Designing a small binder for the Clp protease proteolytic subunit

The target is the proteolytic subunit of the ATP-dependent Clp protease from Alphaproteobacteria. The site is built largely from loops and strands, where hydrophobic side chains lie among glycines and acidic residues. No binding was measured: every structure and outcome here is a computed prediction.

Target sequence: MPHPSSFRTEFDVRSWYTIRARASGAEVLIYDEIGAYGVSAKGFLAELSALLDDAPIDLRLNSPGGSVFDAVAIHNALSRHAGTVTVWIDGIAASAASYIAMAGDEIVMPENAFLMIHDPAGLVMGTAEDMRAMAEALDKVKGSLVSGYAAKSGRTPEEVSALMAAET

Starting design, an 82-residue minibinder: SNPNHPASRAYLEEFLEGKKEQLEEFKEKYPPITPENRRVIAIAEELLEQMEEAIEERRPNKVYSIFSKFSAALELLIEVNQ

Here is the predicted structure of the unmutated complex.
């Protein structure tokens, strides 16, 4: 495990995502806090757009969440993708990560996976326009979580909204 | 209990400790010498206390709900220092 060097020179730019091209598609890993390490979704979106339009994507999630704005951008890009997006909850998908999961055509939950849905929240300091933009993003995130979970669970949107408020 | 399960007490306690360390790193990079930094850091510290309380209450969903606010506070701390 320890590096031959006693210095920690393994500080190369870390990222919360990895995209691995395959012969017939891509594997996308989001295994950390979205937006961590000063790495925004911009690079993620550029790499995703470089895939073939109909390439199948396996999206593997193990994330507690992160940036709401980055998550909205990611969700929109995955939703626009013409190929099948299969989401695998490898551990946790909470907060912004659960929103990203809802962009998938299918969600696969292994036995010990944890998908958490709760009312979204954000924090902003700025102009009234900045505050309206955050509110619109939060409303969009909540709407997508309610619709996605309702469709996948067979519950009504009202039942899902109540579960989210109860913090199940 | 399974300590690798994201809702287990052991996992949540280790998760919280990681977030406490993250905030200390942020405070080194964005010291609380401006009123804005002080206010945002205070919010983040309060949220860590609320996460700890939620762990004691055995409410894992609440822990992650509070974390989303904590993450937003760190994001704001970056923004006000740009």
């Amino acid at each position: 495990m320890p590096h031959p060097s006693s210095f920690r020179t393994e500080f190369d730019v870390r990222s919360w995502y990895t995209i691995r091209a395959r012969a017939s598609g891509a594997e996308v890993l989001i295994y950390d806090e979205i937006g961590a390490y000063g790495v925004s979704a911009k690079g993620f979106l550029a790499e995703l757009s470089a895939l073939l339009d109909d390439a199948p994507i396996d999206l593997r999630l193990n994330s507690p969440g992160g940036s709401v704005f980055d998550a909205v951008a990611i969700h929109n890009a995955l939703s626009r993708h013409a190929g099948t997006v299969t989401v695998w909850i490898d551990g946790i998908a909470a907060s912004a990560a659960s929103y990203i999961a809802m962009a998938g055509d299918e969600i696969v939950m292994p036995e010990n996976a944890f998908l958490m849905i709760h009312d979204p929240a954000g924090l902003v300091m700025g102009t009234a326009e900045d505050m309206r933009a955050m509110a619109e993003a939060l409303d969009k995130v909540k709407g997508s979580l309610v619709s996605g979970y309702a469709a996948k669970s067979g519950r009504t949107p009202e039942e899902v909204s109540a579960l989210m408020a109860a913090e199940t | 209990s399974n300590p690798n399960h994201p809702a287990s007490r052991a996992y949540l306690e280790e998760f919280l400790e990681g977030k406490k360390e993250q905030l200390e790193e942020f405070k080194e990079k964005y010291p609380p010498i401006t009123p804005e930094n002080r206010r945002v850091i205070a919010i983040a510290e309060e949220l860590l206390e609320q996460m700890e309380e939620a762990i004691e209450e055995r409410r894992p969903n609440k822990v992650y709900s509070i974390f989303s606010k904590f993450s937003a506070a760190l994001e704001l701390l970056i923004e006000v220092n740009q």

At the start, the binder's third helix makes most of the contacts, helped by its opening loop and first helix. Each round mutates the incumbent, the best design so far, and is judged against it.

Would a variant with glycine in place of Leu76 outcompete the starting design?

Result: No, it is predicted to lose. Leu76, in the third helix, rests against the target's Leu123, Val124 and Met125, whereas the glycine variant has no reliable placement. Glycine probably both removes hydrophobic contact and loosens the helix. Leucine stays.

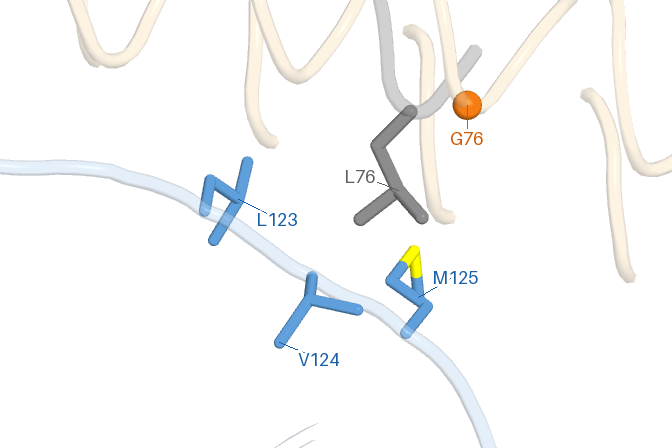
Glycine in place of Leu76 near target Leu123, Val124 and Met125, with the old side chain gray, the new residue orange and the target blue. In every panel, a dashed line is a polar contact in that particular model; the description keeps to bonds found in a majority of the models.

How does serine in place of Ala72 affect recognition of the target?

Result: Predicted recognition improves. This third-helix position still touches target Gly122 and Leu123, and serine adds a hydrogen bond to the Leu123 backbone. A small hydroxyl seems to supply a polar partner without crowding. Binder Pro6 also gains contact with target Gly91, and binder Ile43 with Leu123. Ser72 is carried forward.

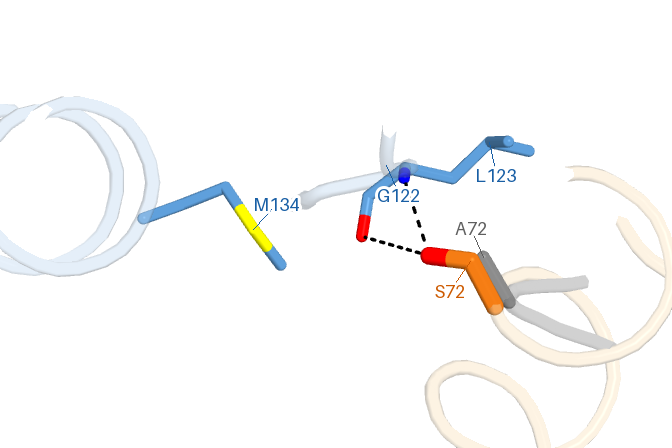
Serine in place of Ala72, with target Gly122, Leu123 and Met134.

Do asparagine in place of Pro6 and tyrosine in place of Ser68 raise, lower or preserve binding?

Result: They lower predicted binding sharply and are dropped. Pro6, in the opening loop, lies against target Gly91, Ile92 and Phe114, while third-helix Ser68 grazes target Ser95, His118 and Ala121. The variant cannot be placed with confidence. Lost proline packing or tyrosine's bulk could be responsible.

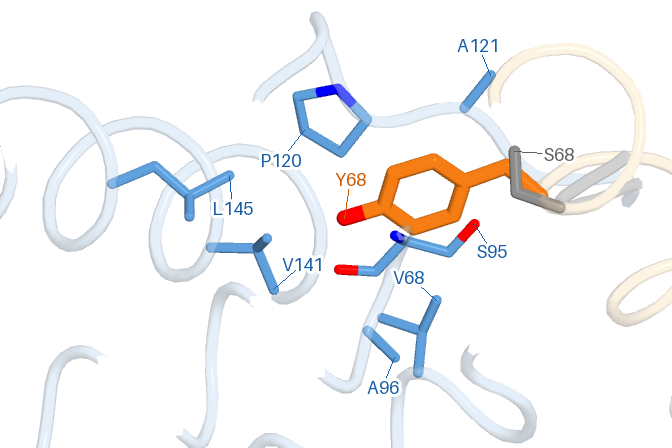
Tyrosine in place of Ser68, with target residues including Ser95, Pro120 and Ala121.

Is a variant with methionine in place of Lys69 and threonine in place of Ser71 worse at binding than the incumbent?

Result: Yes, it is predicted to be far worse, and the incumbent stands. On the third helix, Lys69 touches target Ala121, and Ser71 skims target Glu33, Gly66 and Ser67. No dependable complex emerges for the variant, and these modest contacts do not explain so large a loss.

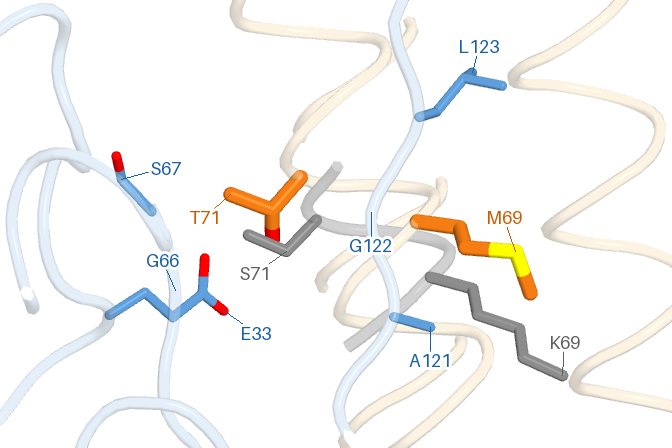
Methionine in place of Lys69 and threonine in place of Ser71, near target Glu33, Gly66, Ser67 and Ala121.

Would a variant with aspartate in place of Lys19 outcompete the incumbent?

Result: No, it is expected to lose heavily. Lys19, in the first helix, forms a salt bridge with target Glu33. Aspartate reverses the charge, and repulsion may be why the variant finds no convincing fit. Lysine is retained.

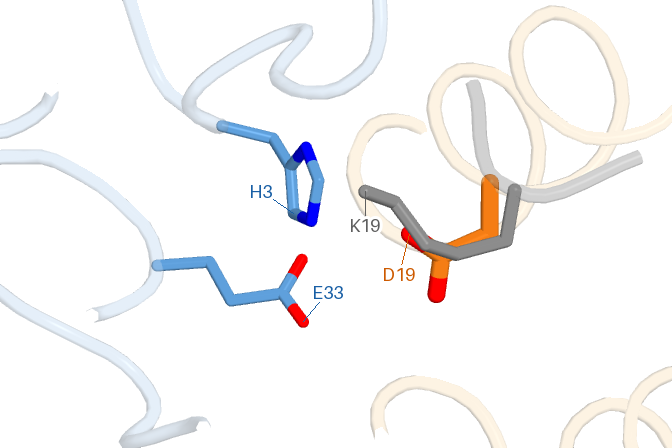
Aspartate in place of Lys19, with target His3 and Glu33.

What does serine in place of Tyr64 do to recognition?

Result: Predicted recognition suffers greatly, so tyrosine stays. From the third helix, its ring contacts target Pro64, Ile92, Ala94 and Met116. With serine, the binder's position becomes uncertain, presumably because so small a side chain cannot cover this hydrophobic patch.

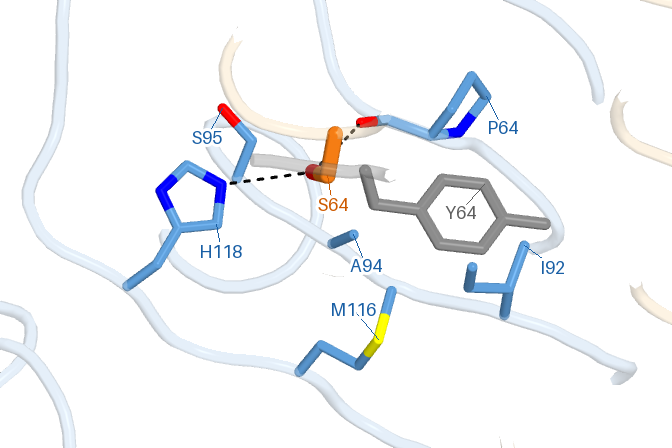
Serine in place of Tyr64, with target residues including Pro64, Ile92, Ala94 and Met116.

Do arginine in place of Gln22 and lysine in place of Glu79 raise, lower or preserve binding?

Result: They raise predicted binding, and both join the incumbent. Glu79 sits close to the like-charged target Asp130, and lysine turns that pairing into a salt bridge. On the first helix, Gln22 only brushes target Glu33, while arginine also reaches lightly to Ala36 and Tyr37. Binder Ser71 gains contact with target Gly66. The charge reversal is an appealing explanation, but neither mutation is tested alone.

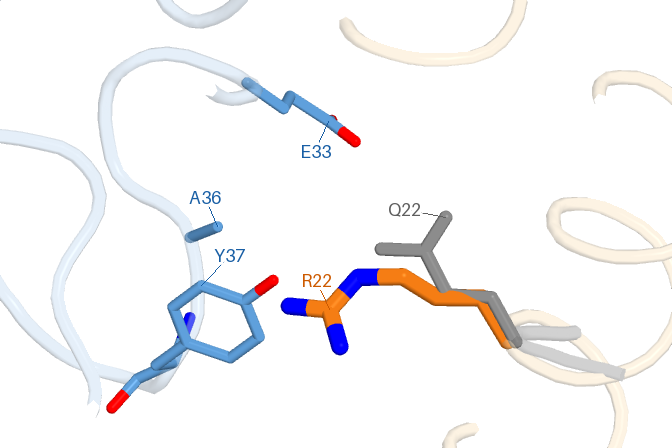
Arginine in place of Gln22, with target Glu33, Ala36 and Tyr37.

Is a variant with isoleucine in place of Phe67 and threonine in place of Ser72 worse at binding than the incumbent?

Result: Yes, far worse in the prediction, and neither is kept. Third-helix Phe67 lies against target Glu33, Pro64 and Gly65, and Ser72 bonds to the target backbone. The variant has no trustworthy placement. Both new side chains branch near the backbone, which may suit neither the helix nor its close approach to the target.

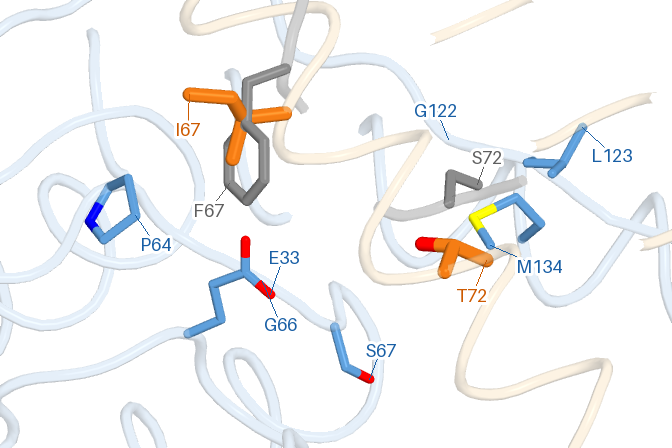
Isoleucine in place of Phe67 and threonine in place of Ser72, near target Glu33, Pro64, Gly122 and Leu123.

Would asparagine in place of Tyr64 and methionine in place of Phe67 let the binder outcompete the incumbent?

Result: No, it is predicted to lose by a wide margin. The two aromatic rings that meet target Pro64 are gone, and no clear bound arrangement remains. This agrees with the loss seen for serine at position 64, though methionine's share is unknown. Both rings stay.

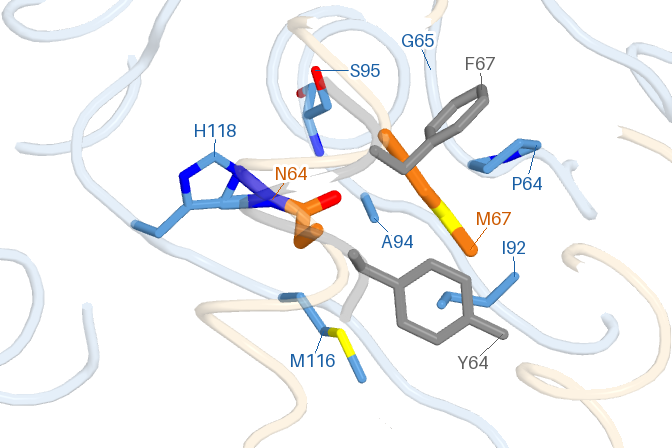
Asparagine in place of Tyr64 and methionine in place of Phe67, near target Pro64, Gly65, Ile92 and Met116.

How do alanine in place of Ser71 and arginine in place of Lys79 affect recognition?

Result: Predicted recognition looks essentially the same, so the incumbent is unchanged. Alanine touches target Gly66 as serine does, and arginine preserves the salt bridge to target Asp130. Each replacement appears to keep what matters locally, small size at one position and positive charge at the other.

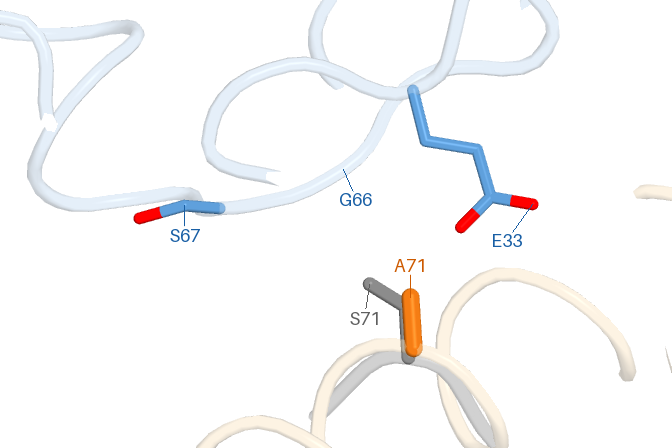
Alanine in place of Ser71, with target Glu33, Gly66 and Ser67.

Do valine in place of Ile43 and threonine in place of Ser72 raise, lower or preserve binding?

Result: They lower predicted binding greatly and are discarded. Second-helix Ile43 and Ser72 both contact target Leu123, and the variant cannot be positioned reliably. Threonine at 72 now features in two large losses, suggesting that its extra methyl group fits poorly, although it has a companion mutation each time.

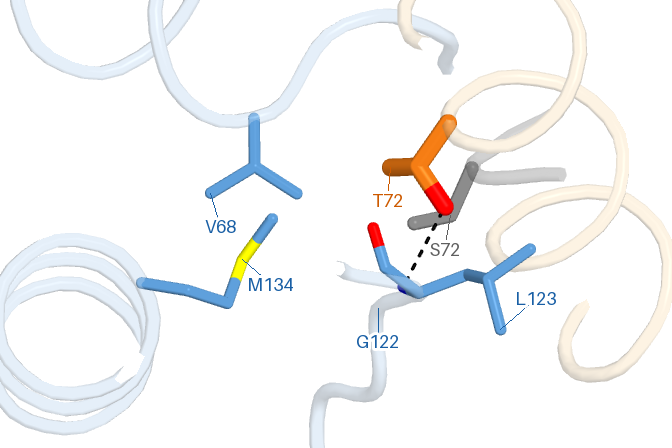
Threonine in place of Ser72, with target Val68, Gly122, Leu123 and Met134.

Is a variant with arginine in place of Glu75 and phenylalanine in place of Leu76 worse at binding than the incumbent?

Result: Yes, it is predicted to be worse and is set aside. On the third helix, Arg75 trades glutamate's hydrogen bond to target Ser67 for a salt bridge with target Glu33. Phe76 keeps target Met125 but loses Leu123 and Val124. Binder Arg22 and Glu25 gain polar contacts, while binder Lys19, Ile43 and Ser65 lose their partners. The new salt bridges apparently do not repay the losses.

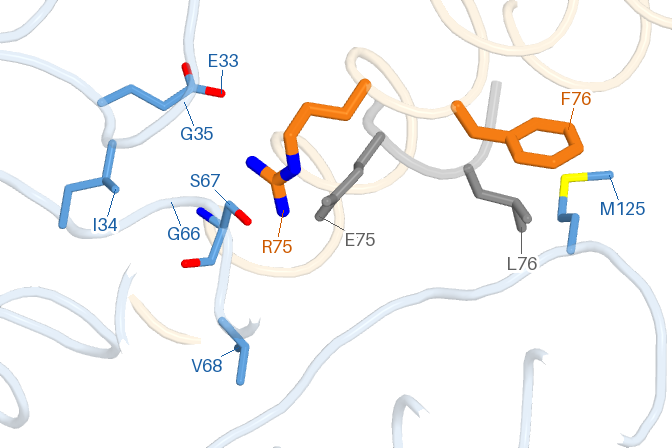
Arginine in place of Glu75 and phenylalanine in place of Leu76, near target Glu33, Gly66, Ser67 and Met125.

Would a variant with histidine in place of Phe67 and alanine in place of Ser72 outcompete the incumbent?

Result: No, it is expected to lose, and the incumbent holds. Histidine adds a hydrogen bond to target Glu33 but gives up Gly65, and alanine cannot make serine's bond to the target Leu123 backbone. Among other shifts, binder Glu25 gains a salt bridge to target Arg14 and binder Lys79 loses its own. Undoing the earlier serine gain probably contributes.

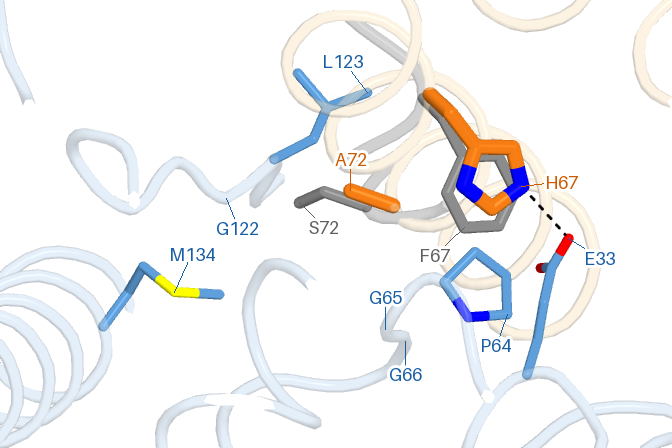
Histidine in place of Phe67 and alanine in place of Ser72, near target Glu33, Pro64, Gly122 and Leu123.

What do phenylalanine in place of Arg59 and aspartate in place of Lys79 do to recognition?

Result: Modelled recognition suffers, and neither is adopted. Arg59, in a loop, only grazes target Ala166, and phenylalanine finds no lasting contact. Nor does Asp79, which forfeits the bridge to target Asp130. Binder Asn61 also loses its hydrogen bond to target Glu167, so either mutation may bear the cost.

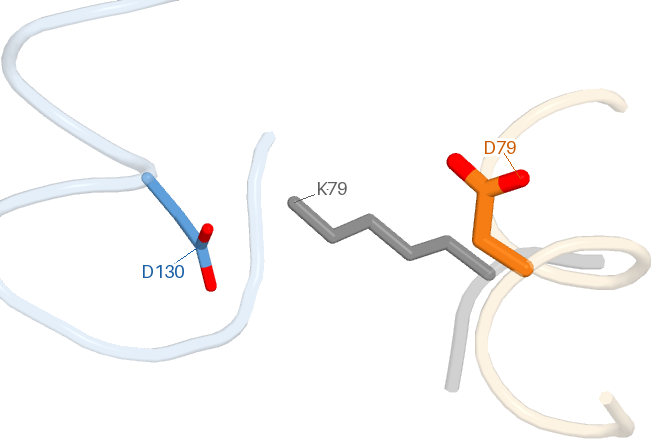
Aspartate in place of Lys79, with target Asp130.

Do tyrosine in place of Phe26 and glutamate in place of Arg39 raise, lower or preserve binding?

Result: They raise predicted binding greatly, and both are carried forward. First-helix Phe26 has no persistent contact, but tyrosine settles against target Phe11 and Tyr37 and hydrogen bonds to the Tyr37 backbone. Binder Arg22 and Glu25 also bond to Tyr37, and Arg22 bridges to target Asp32. Meanwhile, binder Lys19, Tyr64 and Ser71 lose contacts with target Glu33, Ala94 and Gly66, respectively. Second-helix position 39 has no stable contact before or after, so the contacts point toward tyrosine, though an indirect effect of glutamate remains possible.

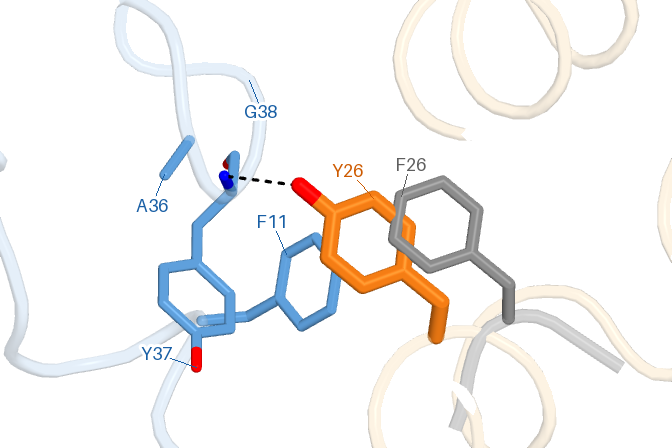
Tyrosine in place of Phe26, with target Phe11, Ala36, Tyr37 and Gly38.

Is a variant with isoleucine in place of Val40 and glycine in place of Lys62 worse at binding than the incumbent?

Result: Yes, it is predicted to be worse and is not kept. Second-helix Ile40 presses on target Met125, which valine only brushes. Third-helix Gly62 skims target Glu167 and Thr168, where lysine has no regular contact. These contacts do not explain the loss; glycine may destabilise the helix.

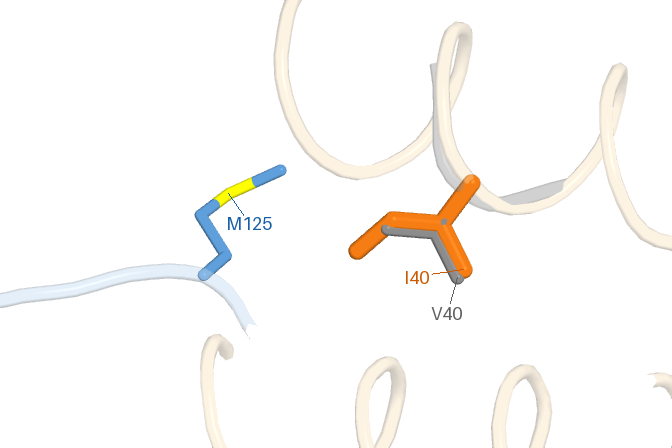
Isoleucine in place of Val40, with target Met125.

The best design overall carries Arg22, Tyr26, Glu39, Ser72 and Lys79, and is predicted to bind far better than the start.

Final sequence: SNPNHPASRAYLEEFLEGKKERLEEYKEKYPPITPENREVIAIAEELLEQMEEAIEERRPNKVYSIFSKFSSALELLIKVNQ

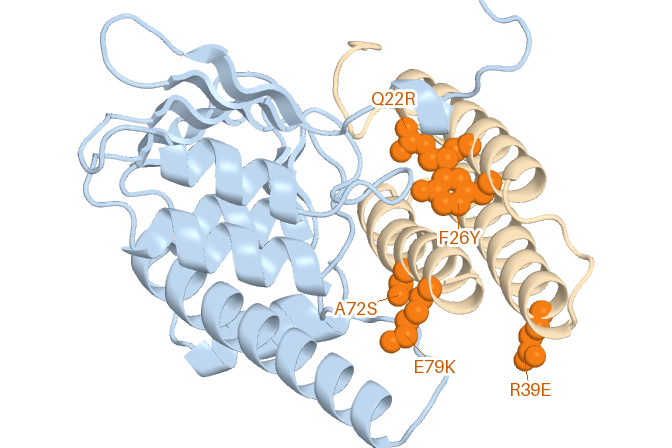
The whole final complex, with the target pale blue, the binder pale orange and side chains that differ from the start as orange spheres.

The predictions favor a third helix that combines hydrophobic packing with small polar side chains. It has aromatic Tyr64 and Phe67 around target Pro64, and Leu76 along target Leu123 to Met125. Ser72 bonds to the target Leu123 backbone, while binder Ser68, Ser71 and Glu75 bond to target Ser95, Glu33 and Ser67, respectively. The opening loop, including Pro6, covers target Phe114.

On the first helix, the favored design has Tyr26 against target Phe11 and Tyr37, and positively charged Arg22 beside target Asp32 and Glu33. Lysine or arginine appears to suit binder position 79, although its bridge to target Asp130 is not among the final design's steady contacts.

The predictions disfavor shrinking the binder's Tyr64, glycine at 76 and aspartate at 19. With less certainty, because those mutations come in pairs, they also argue against bulk at 68, threonine at 72 and an acidic side chain at 79.